Q: What surface of Salmolysin does this minibinder cover?

Target sequence: MENADCGYRNEDEHIGRYINHLSKTLRYTTNAMMMKQGEIITGEQCRIIFYIAHRTAHGECVYQRDLEDDFGVKRSSVASILGNLEKSGYIARSVCEEDARIKRITLTEKGLRTSKQMYDNICRLEQYLSNGMTSHEREEFIRLMKLAIENLEKFKEE

Starting binder: SDKDQREMIKLMAELFKLLKKVLKYLKKRLKEMPEGGSDEKDEEEIENKIENVEQLMQEVKDDADDLSEEDKKMFERLAEEAQ

In silico complex, binder last:
């Protein structure tokens, strides 16, 4: 029996199309919300600010190497993004007293306000995303998204 | 569906138009700043904002390059509409 019959006949049946569409819509909507609130930051900058805010709120120190490891970006790309964030006043960098090669990253007051603003925007958008879903449907949606992520991770190992 | 795709393209175009307006404003502010003035920090902030706007505009352009030729023409038309 031909397994290619799991193929979907048109784009309306492709899970990837809807995931890609939703992801782009969220990104454009979030960018517009932030700009109206006086913030001009890229999606990658947002994710880095969130990462630092989350780790710091849990009492953890954040180092530049952690960003290189967790975001899968090249070291040179991380340095450029952190430089922009520092010049824009969102983060501060300091060297560790014991080893000057180790750079610690913290949020400034501006960075903290921005992360809270981002969090509030995400919470508002989450309410709209789940509008019309029952609690069960929402839980199933999350479960199915996690399953799809696991399937892609399995594909990479092959 | 075609409706969902058309709505996304409209959102892309509206964001791109907003970004273009903001970029024009920031470049004008940068050009009007006095050379060697006391506001070096303000100049750096504007330059960084310009970089961020340009990156956001490039992200929209990259997304538009993935569209069909017909959809890309629609995006370009909507992005050039008078405000």
């Amino acid at each position: 029996m031909e397994n290619a019959d799991c193929g979907y006949r048109n784009e309306d049946e492709h899970i990837g199309r809807y995931i890609n569409h939703l992801s782009k819509t969220l990104r454009y909507t979030t960018n517009a919300m932030m700009m109206k609130q006086g913030e001009i930051i890229t999606g990658e900058q947002c994710r880095i600010i969130f990462y630092i805010a989350h780790r710091t709120a849990h009492g953890e120190c954040v180092y530049q190497r952690d960003l290189e490891d967790d975001f899968g970006v090249k070291r040179s790309s991380v340095a450029s993004i952190l430089g922009n964030l520092e010049k824009s006043g969102y983060i501060a960098r300091s060297v560790c007293e014991e080893d000057a090669r180790i750079k610690r990253i913290t949020l400034t007051e501006k960075g903290l306000r921005t992360s809270k603003q981002m969090y509030d925007n995400i919470c508002r958008l989450e309410q709209y995303l789940s509008n019309g879903m029952t609690s069960h449907e929402r839980e199933e949606f999350i479960r199915l998204m996690k399953l799809a992520i696991e399937n892609l991770e399995k594909f990479k190992e092959e | 569906s075609d409706k969902d795709q058309r709505e996304m393209i409209k959102l892309m175009a509206e964001l791109f138009k907003l970004l273009k307006k903001v970029l024009k404003y920031l470049k004008k502010r940068l050009k009007e700043m006095p050379e060697g003035g006391s506001d070096e920090k303000d100049e750096e902030e504007i330059e960084n904002k310009i970089e961020n706007v340009e990156q956001l505009m490039q992200e929209v352009k990259d997304d538009a390059d993935d569209l069909s030729e017909e959809d890309k023409k629609m995006f370009e038309r909507l992005a050039e509409e008078a405000q």

A: Binder helix 1 lies along the target helix bearing H21, K24, Y28 and M35. Binder helix 2 crosses the target's I40–T42 loop and also reaches its R27, Q45, N84, K87 and K110. All structures and outcomes here are computed, with no experimental check.

Q: Each trial mutates the binder and is compared with the parent, the best design so far. What does E45→G do?

A: E45, in helix 2, forms a salt bridge with target K110. Replacing it leaves the rank about the same. Glycine makes no lasting contact, so the bridge appears dispensable. The starting design remains the parent.

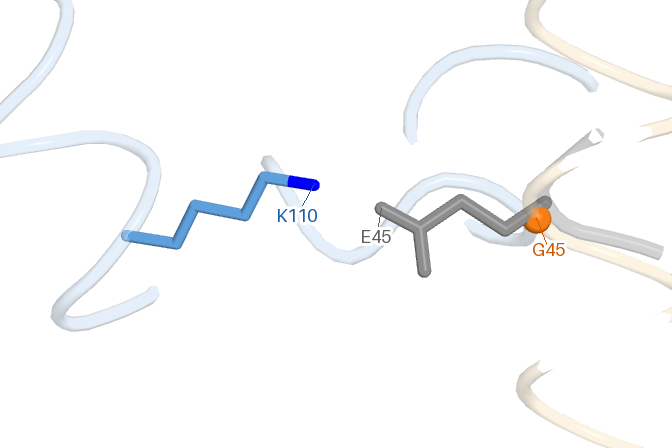
E45→G near target K110, with the old side chain gray, the new one orange and target residues blue. Here and below, any dashes link polar atoms that lie close in one sampled model; the discussion ignores those that don't recur across predictions.

Q: What about S1→K/M8→D?

A: S1, at the binder's tip, grazes target D12, while M8 in helix 1 rests against target H21, K24 and Y28. The pair ranks worse and is dropped. K1 only skims the target. D8 hydrogen-bonds to target H21 but loses K24 and Y28, suggesting that a short, charged side chain covers this patch poorly.

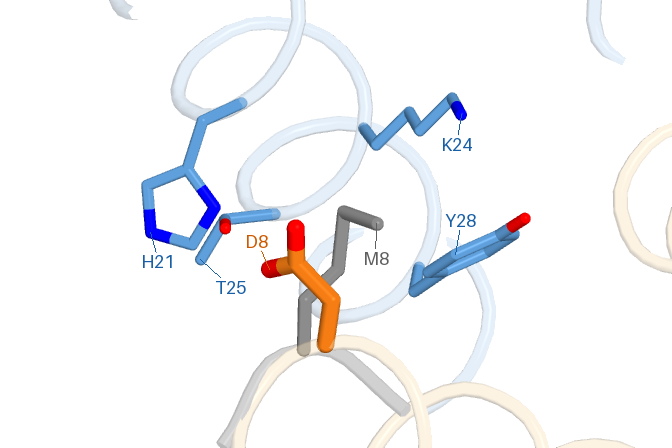
M8→D beside target H21, K24, T25 and Y28.

Q: And S1→T/D63→I?

A: Unlike the marginal S1, D63 in helix 2 is well connected: it lies against target K24, forms a salt bridge with R27 and hydrogen-bonds to Y28. This design is predicted to bind far worse and is discarded. It has no reliable pose to inspect, but isoleucine cannot make either polar bond, which makes it the likelier cause.

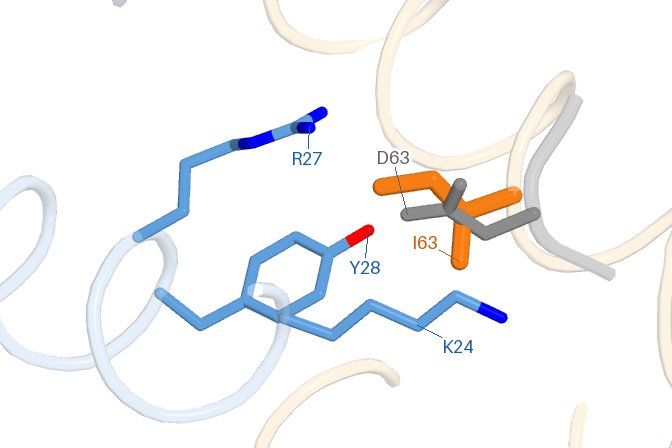
D63→I with target K24, R27 and Y28.

Q: How does M8→L/D66→E fare?

A: M8 covers target H21, K24 and Y28, and D66 in helix 2 has no persistent partner. The modelled interaction gets stronger, making this the new parent. L8 keeps methionine's contacts, while E66, one carbon longer than aspartate, reaches target K24 for a salt bridge. Either mutation, or both, could be responsible.

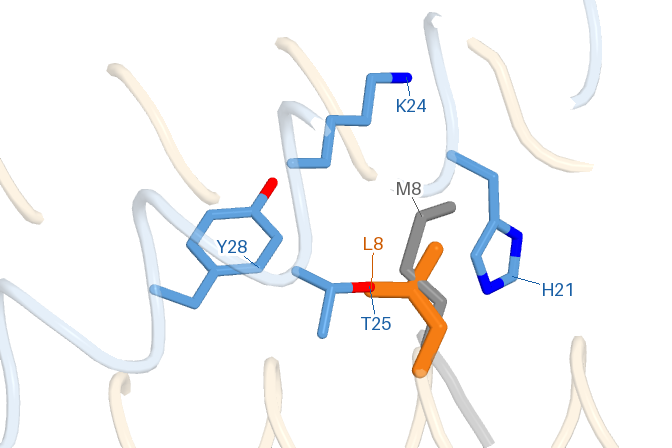
M8→L against target H21, K24, T25 and Y28.

Q: What happens with M12→V/Q55→L?

A: M12 in helix 1 leans on target Y28, and Q55 in helix 2 on target T42. The mutations are predicted to destabilize the complex, so neither is kept. V12 still meets Y28, but L55 only brushes target T42, Q45 and N84, a polar neighborhood that may suit glutamine better. Binder L15 and V22 also lose contacts, so the cost may be spread out.

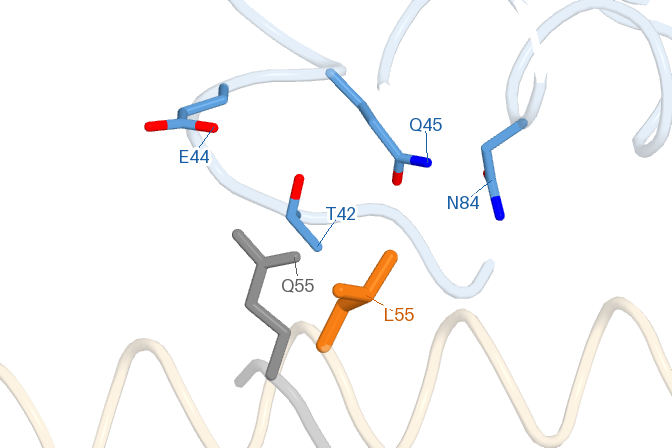
Q55→L near target T42, E44, Q45 and N84.

Q: What comes of L11→Q/L15→M?

A: Both sit in helix 1, with L11 touching target T25 and Y28, and L15 touching target Y28, N31 and A32. The design ranks better and becomes the parent. Q11 stays against Y28 and adds a hydrogen bond to target T29. M15 keeps leucine's partners and extends to target M35. A polar group for the threonine and a longer, flexible hydrophobic chain both plausibly help, though their shares are unknown.

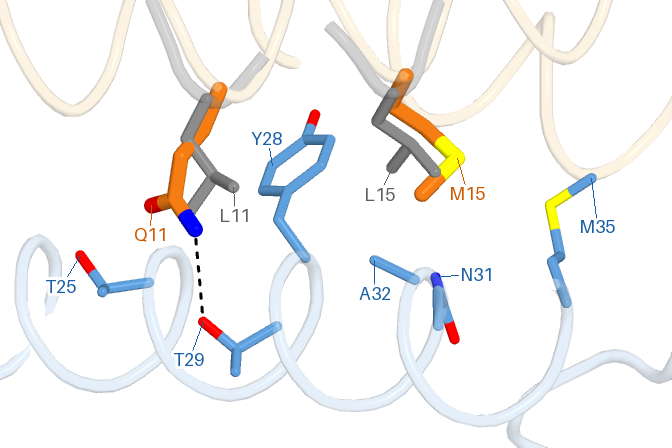
L11→Q/L15→M along target T25, Y28, T29, N31, A32 and M35.

Q: What about Q5→R/L8→M?

A: Q5 in helix 1 just reaches target H21, and L8 lies on target H21 and K24. The modelled interaction gets weaker, and the parent stands. M8 adds contacts with target T25 and Y28, but R5 brings a positive charge close to target R17, and binder Q11 loses its hold on Y28 and T29. Repulsion or the disturbed glutamine could explain the decline.

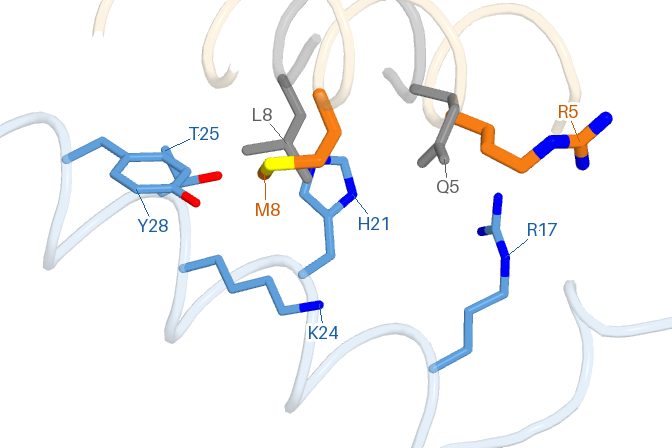
Q5→R/L8→M with target R17, H21, K24, T25 and Y28.

Q: And S1→R/E59→Y?

A: S1 skims target D12 and R17, while E59 in helix 2 skims target R27 and Y28. Predicted binding hardly changes, so the mutations are not carried forward. R1 remains marginal and Y59 settles against target T42. That gain may be offset by losses elsewhere, including a salt bridge between binder D62 and target R75.

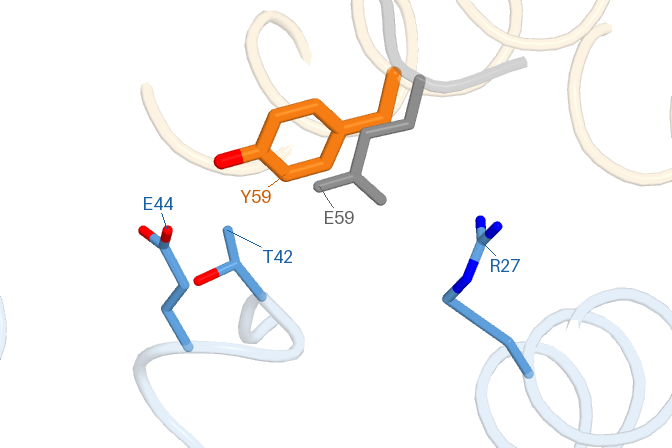
E59→Y near target R27, T42 and E44.

Q: How does L56→T/D63→Y do?

A: L56 in helix 2 rests on target T42. D63 touches target K24 and bonds to R27 and Y28. The design ranks far worse and is set aside, with no trustworthy pose. Tyrosine is bulky and uncharged, so losing the aspartate is again a suspect, although the smaller T56 may contribute.

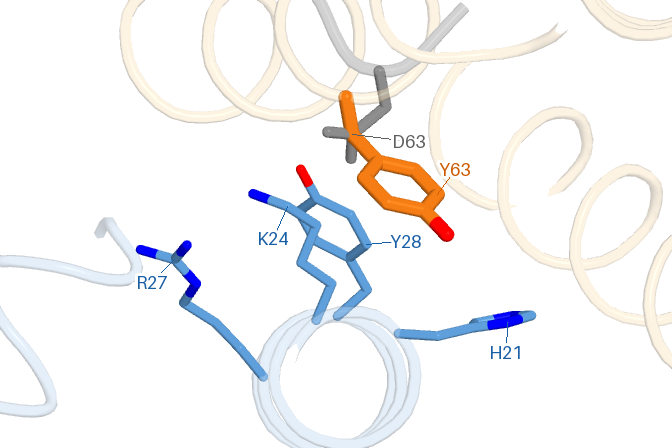
D63→Y with target H21, K24, R27 and Y28.

Q: What does L19→M/N52→Y do?

A: L19 in helix 1 contacts target M35. N52 in helix 2 nestles against target I40 and T42, hydrogen-bonding to the I40 backbone, Q45 and N84. Predicted binding is far worse, and the pair is rejected. M19 still meets M35. Y52 lies against target I40, I41 and T42 but makes none of those hydrogen bonds, and binder E51 loses its own to N84. The ring probably cannot replace a compact amide that both donates and accepts bonds.

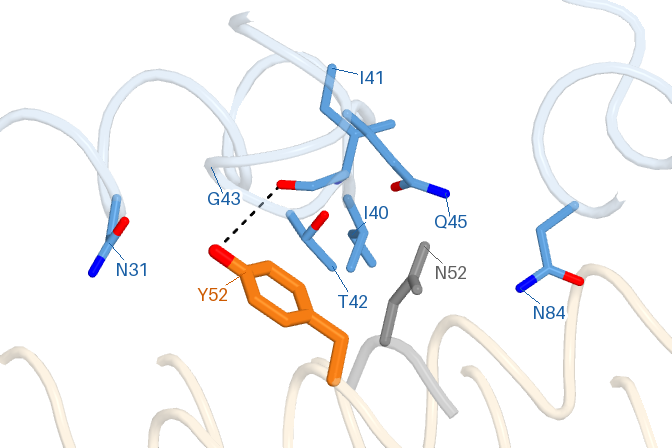
N52→Y among target N31, I40, I41, T42, G43, Q45 and N84.

Q: What about L78→F?

A: L78, in helix 3, has no regular contact with the target. The rank holds about level, and the parent stays. F78 does not engage the target either, which probably explains the indifference.

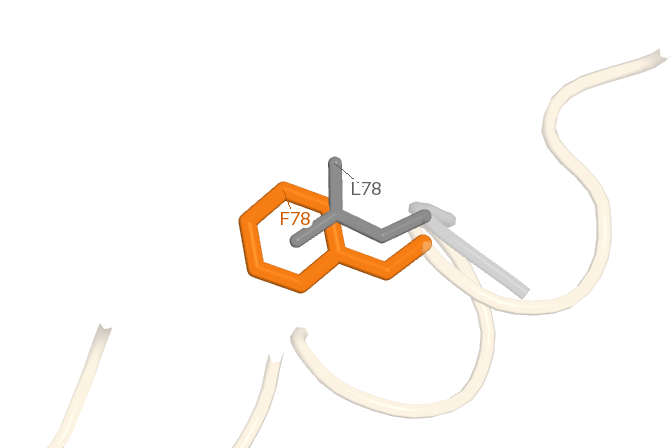
L78→F, with no target residue close enough to be drawn.

Q: And D4→M/E66→I?

A: D4 in helix 1 has a backbone hydrogen bond with target H21, and E66 has its salt bridge to target K24. The modelled interaction is about as strong as before, so neither mutation is adopted. M4 lies against target Y18 and H21, while I66 only grazes K24. The new packing may compensate for the lost bridge, or both may matter little.

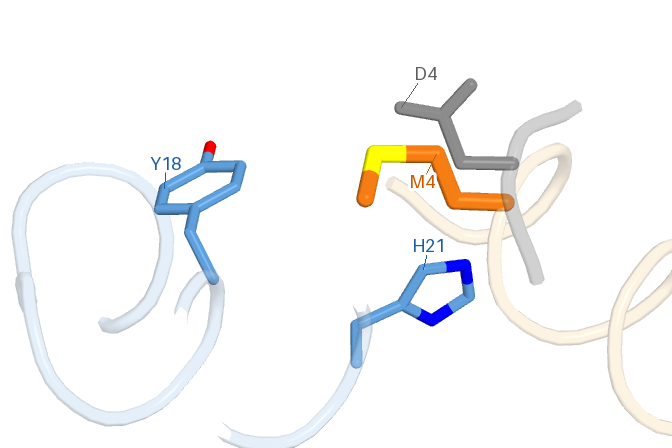
D4→M beside target Y18 and H21.

Q: What happens with L18→A?

A: L18 in helix 1 sits against target M35. The design ranks about the same and does not replace the parent. A18 scarcely reaches M35, but binder M15 and L19 also cover that methionine, which may make the leucine redundant.

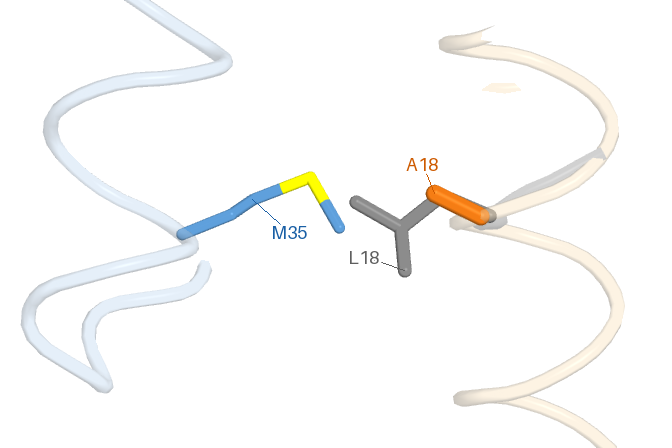
L18→A next to target M35.

Q: And L18→F/E66→L?

A: The parent's L18 contacts target M35, and its E66 pairs with target K24. This combination is predicted to bind worse and is dropped. F18 touches M35 while binder L19 loses it, hinting at crowding. L66 finds no lasting partner. The lost bridge may contribute, though the design with I66 does without it at no net cost.

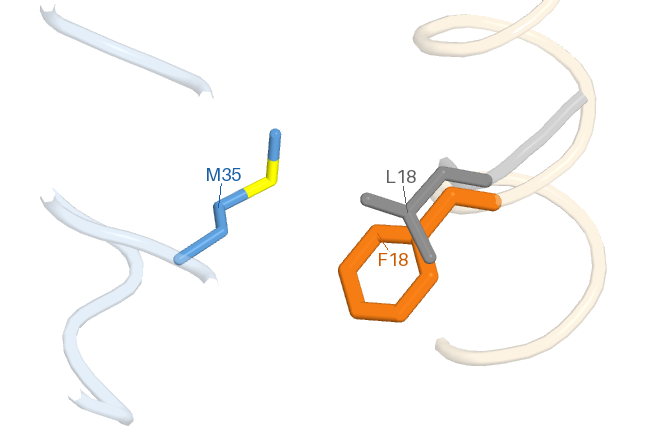
L18→F next to target M35.

Q: How does V22→F/D62→N fare?

A: V22 in helix 1 lightly touches target M35 and I40, and D62 in helix 2 forms a salt bridge with target R75. The design ranks worse, leaving the parent in place. F22 makes fuller contact with M35 and I40, while neutral N62 loses the bridge. That bridge also vanishes in the S1→R/E59→Y trial without a drop in rank, so the contacts do not settle the cause.

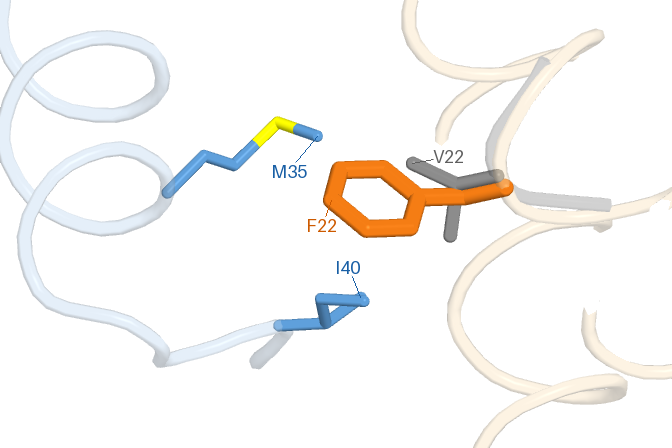
V22→F near target M35 and I40.

Q: What about L8→D/D63→N?

A: L8 covers target H21 and K24, while D63 engages target K24, R27 and Y28. The mutations are predicted to destabilize the complex severely and are discarded. D8 retains only H21, N63 merely brushes R27 and Y28, and binder E66 loses its bridge to K24. Asparagine is nearly the same shape as aspartate, which suggests that charge matters at 63, but D8 may share the blame.

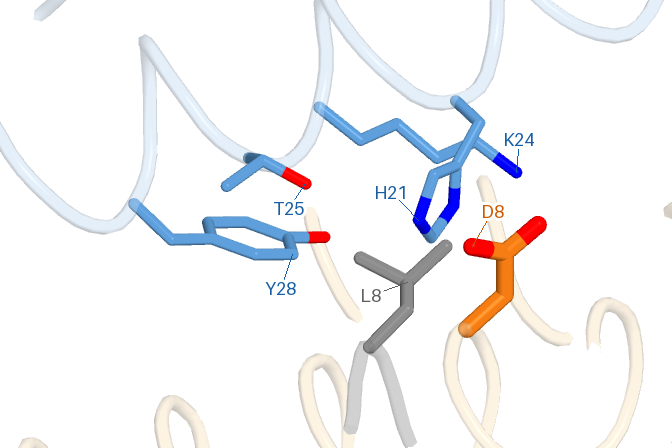
L8→D beside target H21, K24, T25 and Y28.

Q: What does N48→A do?

A: In the parent, N48 of helix 2 only grazes target N84, K87 and S88. The modelled interaction gets stronger, and this becomes the parent. Position 48 now has a backbone hydrogen bond with target N84. Alanine is small and favors helices, so it may let helix 2 sit more snugly. Here the gain belongs to a single mutation.

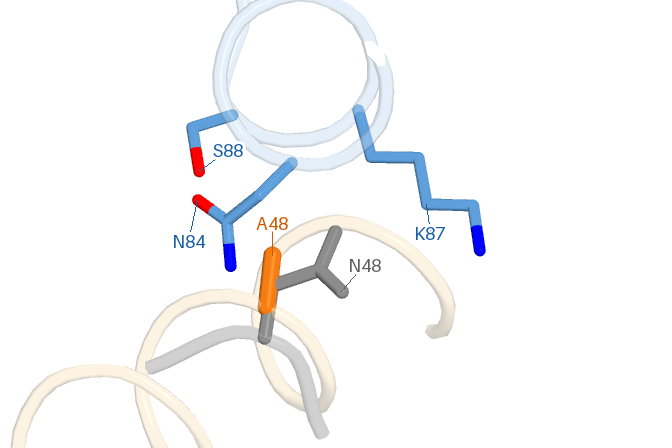
N48→A facing target N84, K87 and S88.

Q: And D71→E?

A: D71, in helix 3, has no stable partner on the target. Predicted binding is essentially unchanged, and the parent is retained. E71 keeps the same charge and likewise finds no partner, so little effect is to be expected.

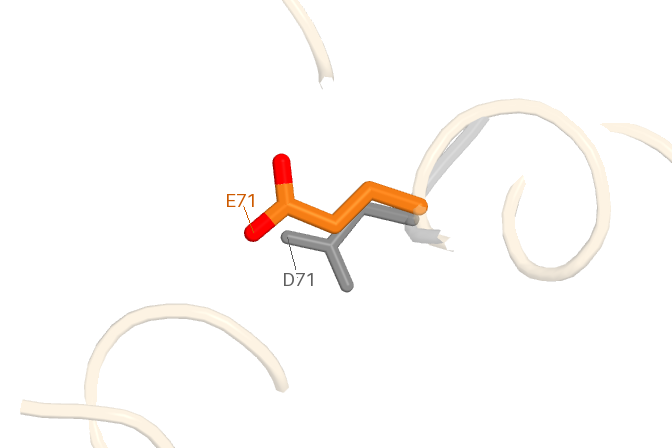
D71→E, with no target residue near enough to be drawn.

Q: Which design is best overall?

A: The one carrying M8→L/L11→Q/L15→M/N48→A/D66→E. It ranks far better than the starting binder, and its interface is predicted with confidence.

Final binder: SDKDQRELIKQMAEMFKLLKKVLKYLKKRLKEMPEGGSDEKDEEEIEAKIENVEQLMQEVKDDADELSEEDKKMFERLAEEAQ

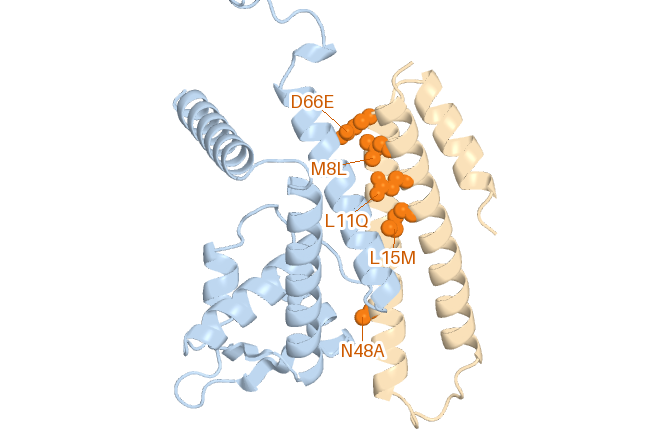
The final complex, with the target pale blue, the binder pale orange and side chains that differ from the start as orange spheres.

Q: What does this target want from a binder?

A: The predictions favor a mostly hydrophobic helix 1, with leucine at 8 against target H21 and K24, methionines at 12 and 15 over target Y28, and M15 and L19 at target M35. Glutamine at 11 adds a hydrogen bond to target T29.

On helix 2, they favor a small residue at 48, asparagine at 52 for the target's I40 backbone, Q45 and N84, and aspartate at 63 for target R27 and Y28. Binder K49, V53, Q55 and L56 cover the target loop. Glutamate at 66 reaches target K24, although that bridge seems less critical. Binder positions 45, 71 and 78 tolerate the substitutions tried, as does 18 when made smaller.

The predictions argue most strongly against replacing D63 or putting a bulky ring at 52. They also disfavor aspartate at 8, arginine at 5 near target R17, and phenylalanine at 18 or 22 beside target M35. Each of these warnings comes from paired mutations and is therefore an inference, best supported at 63, where every replacement accompanies a large predicted loss.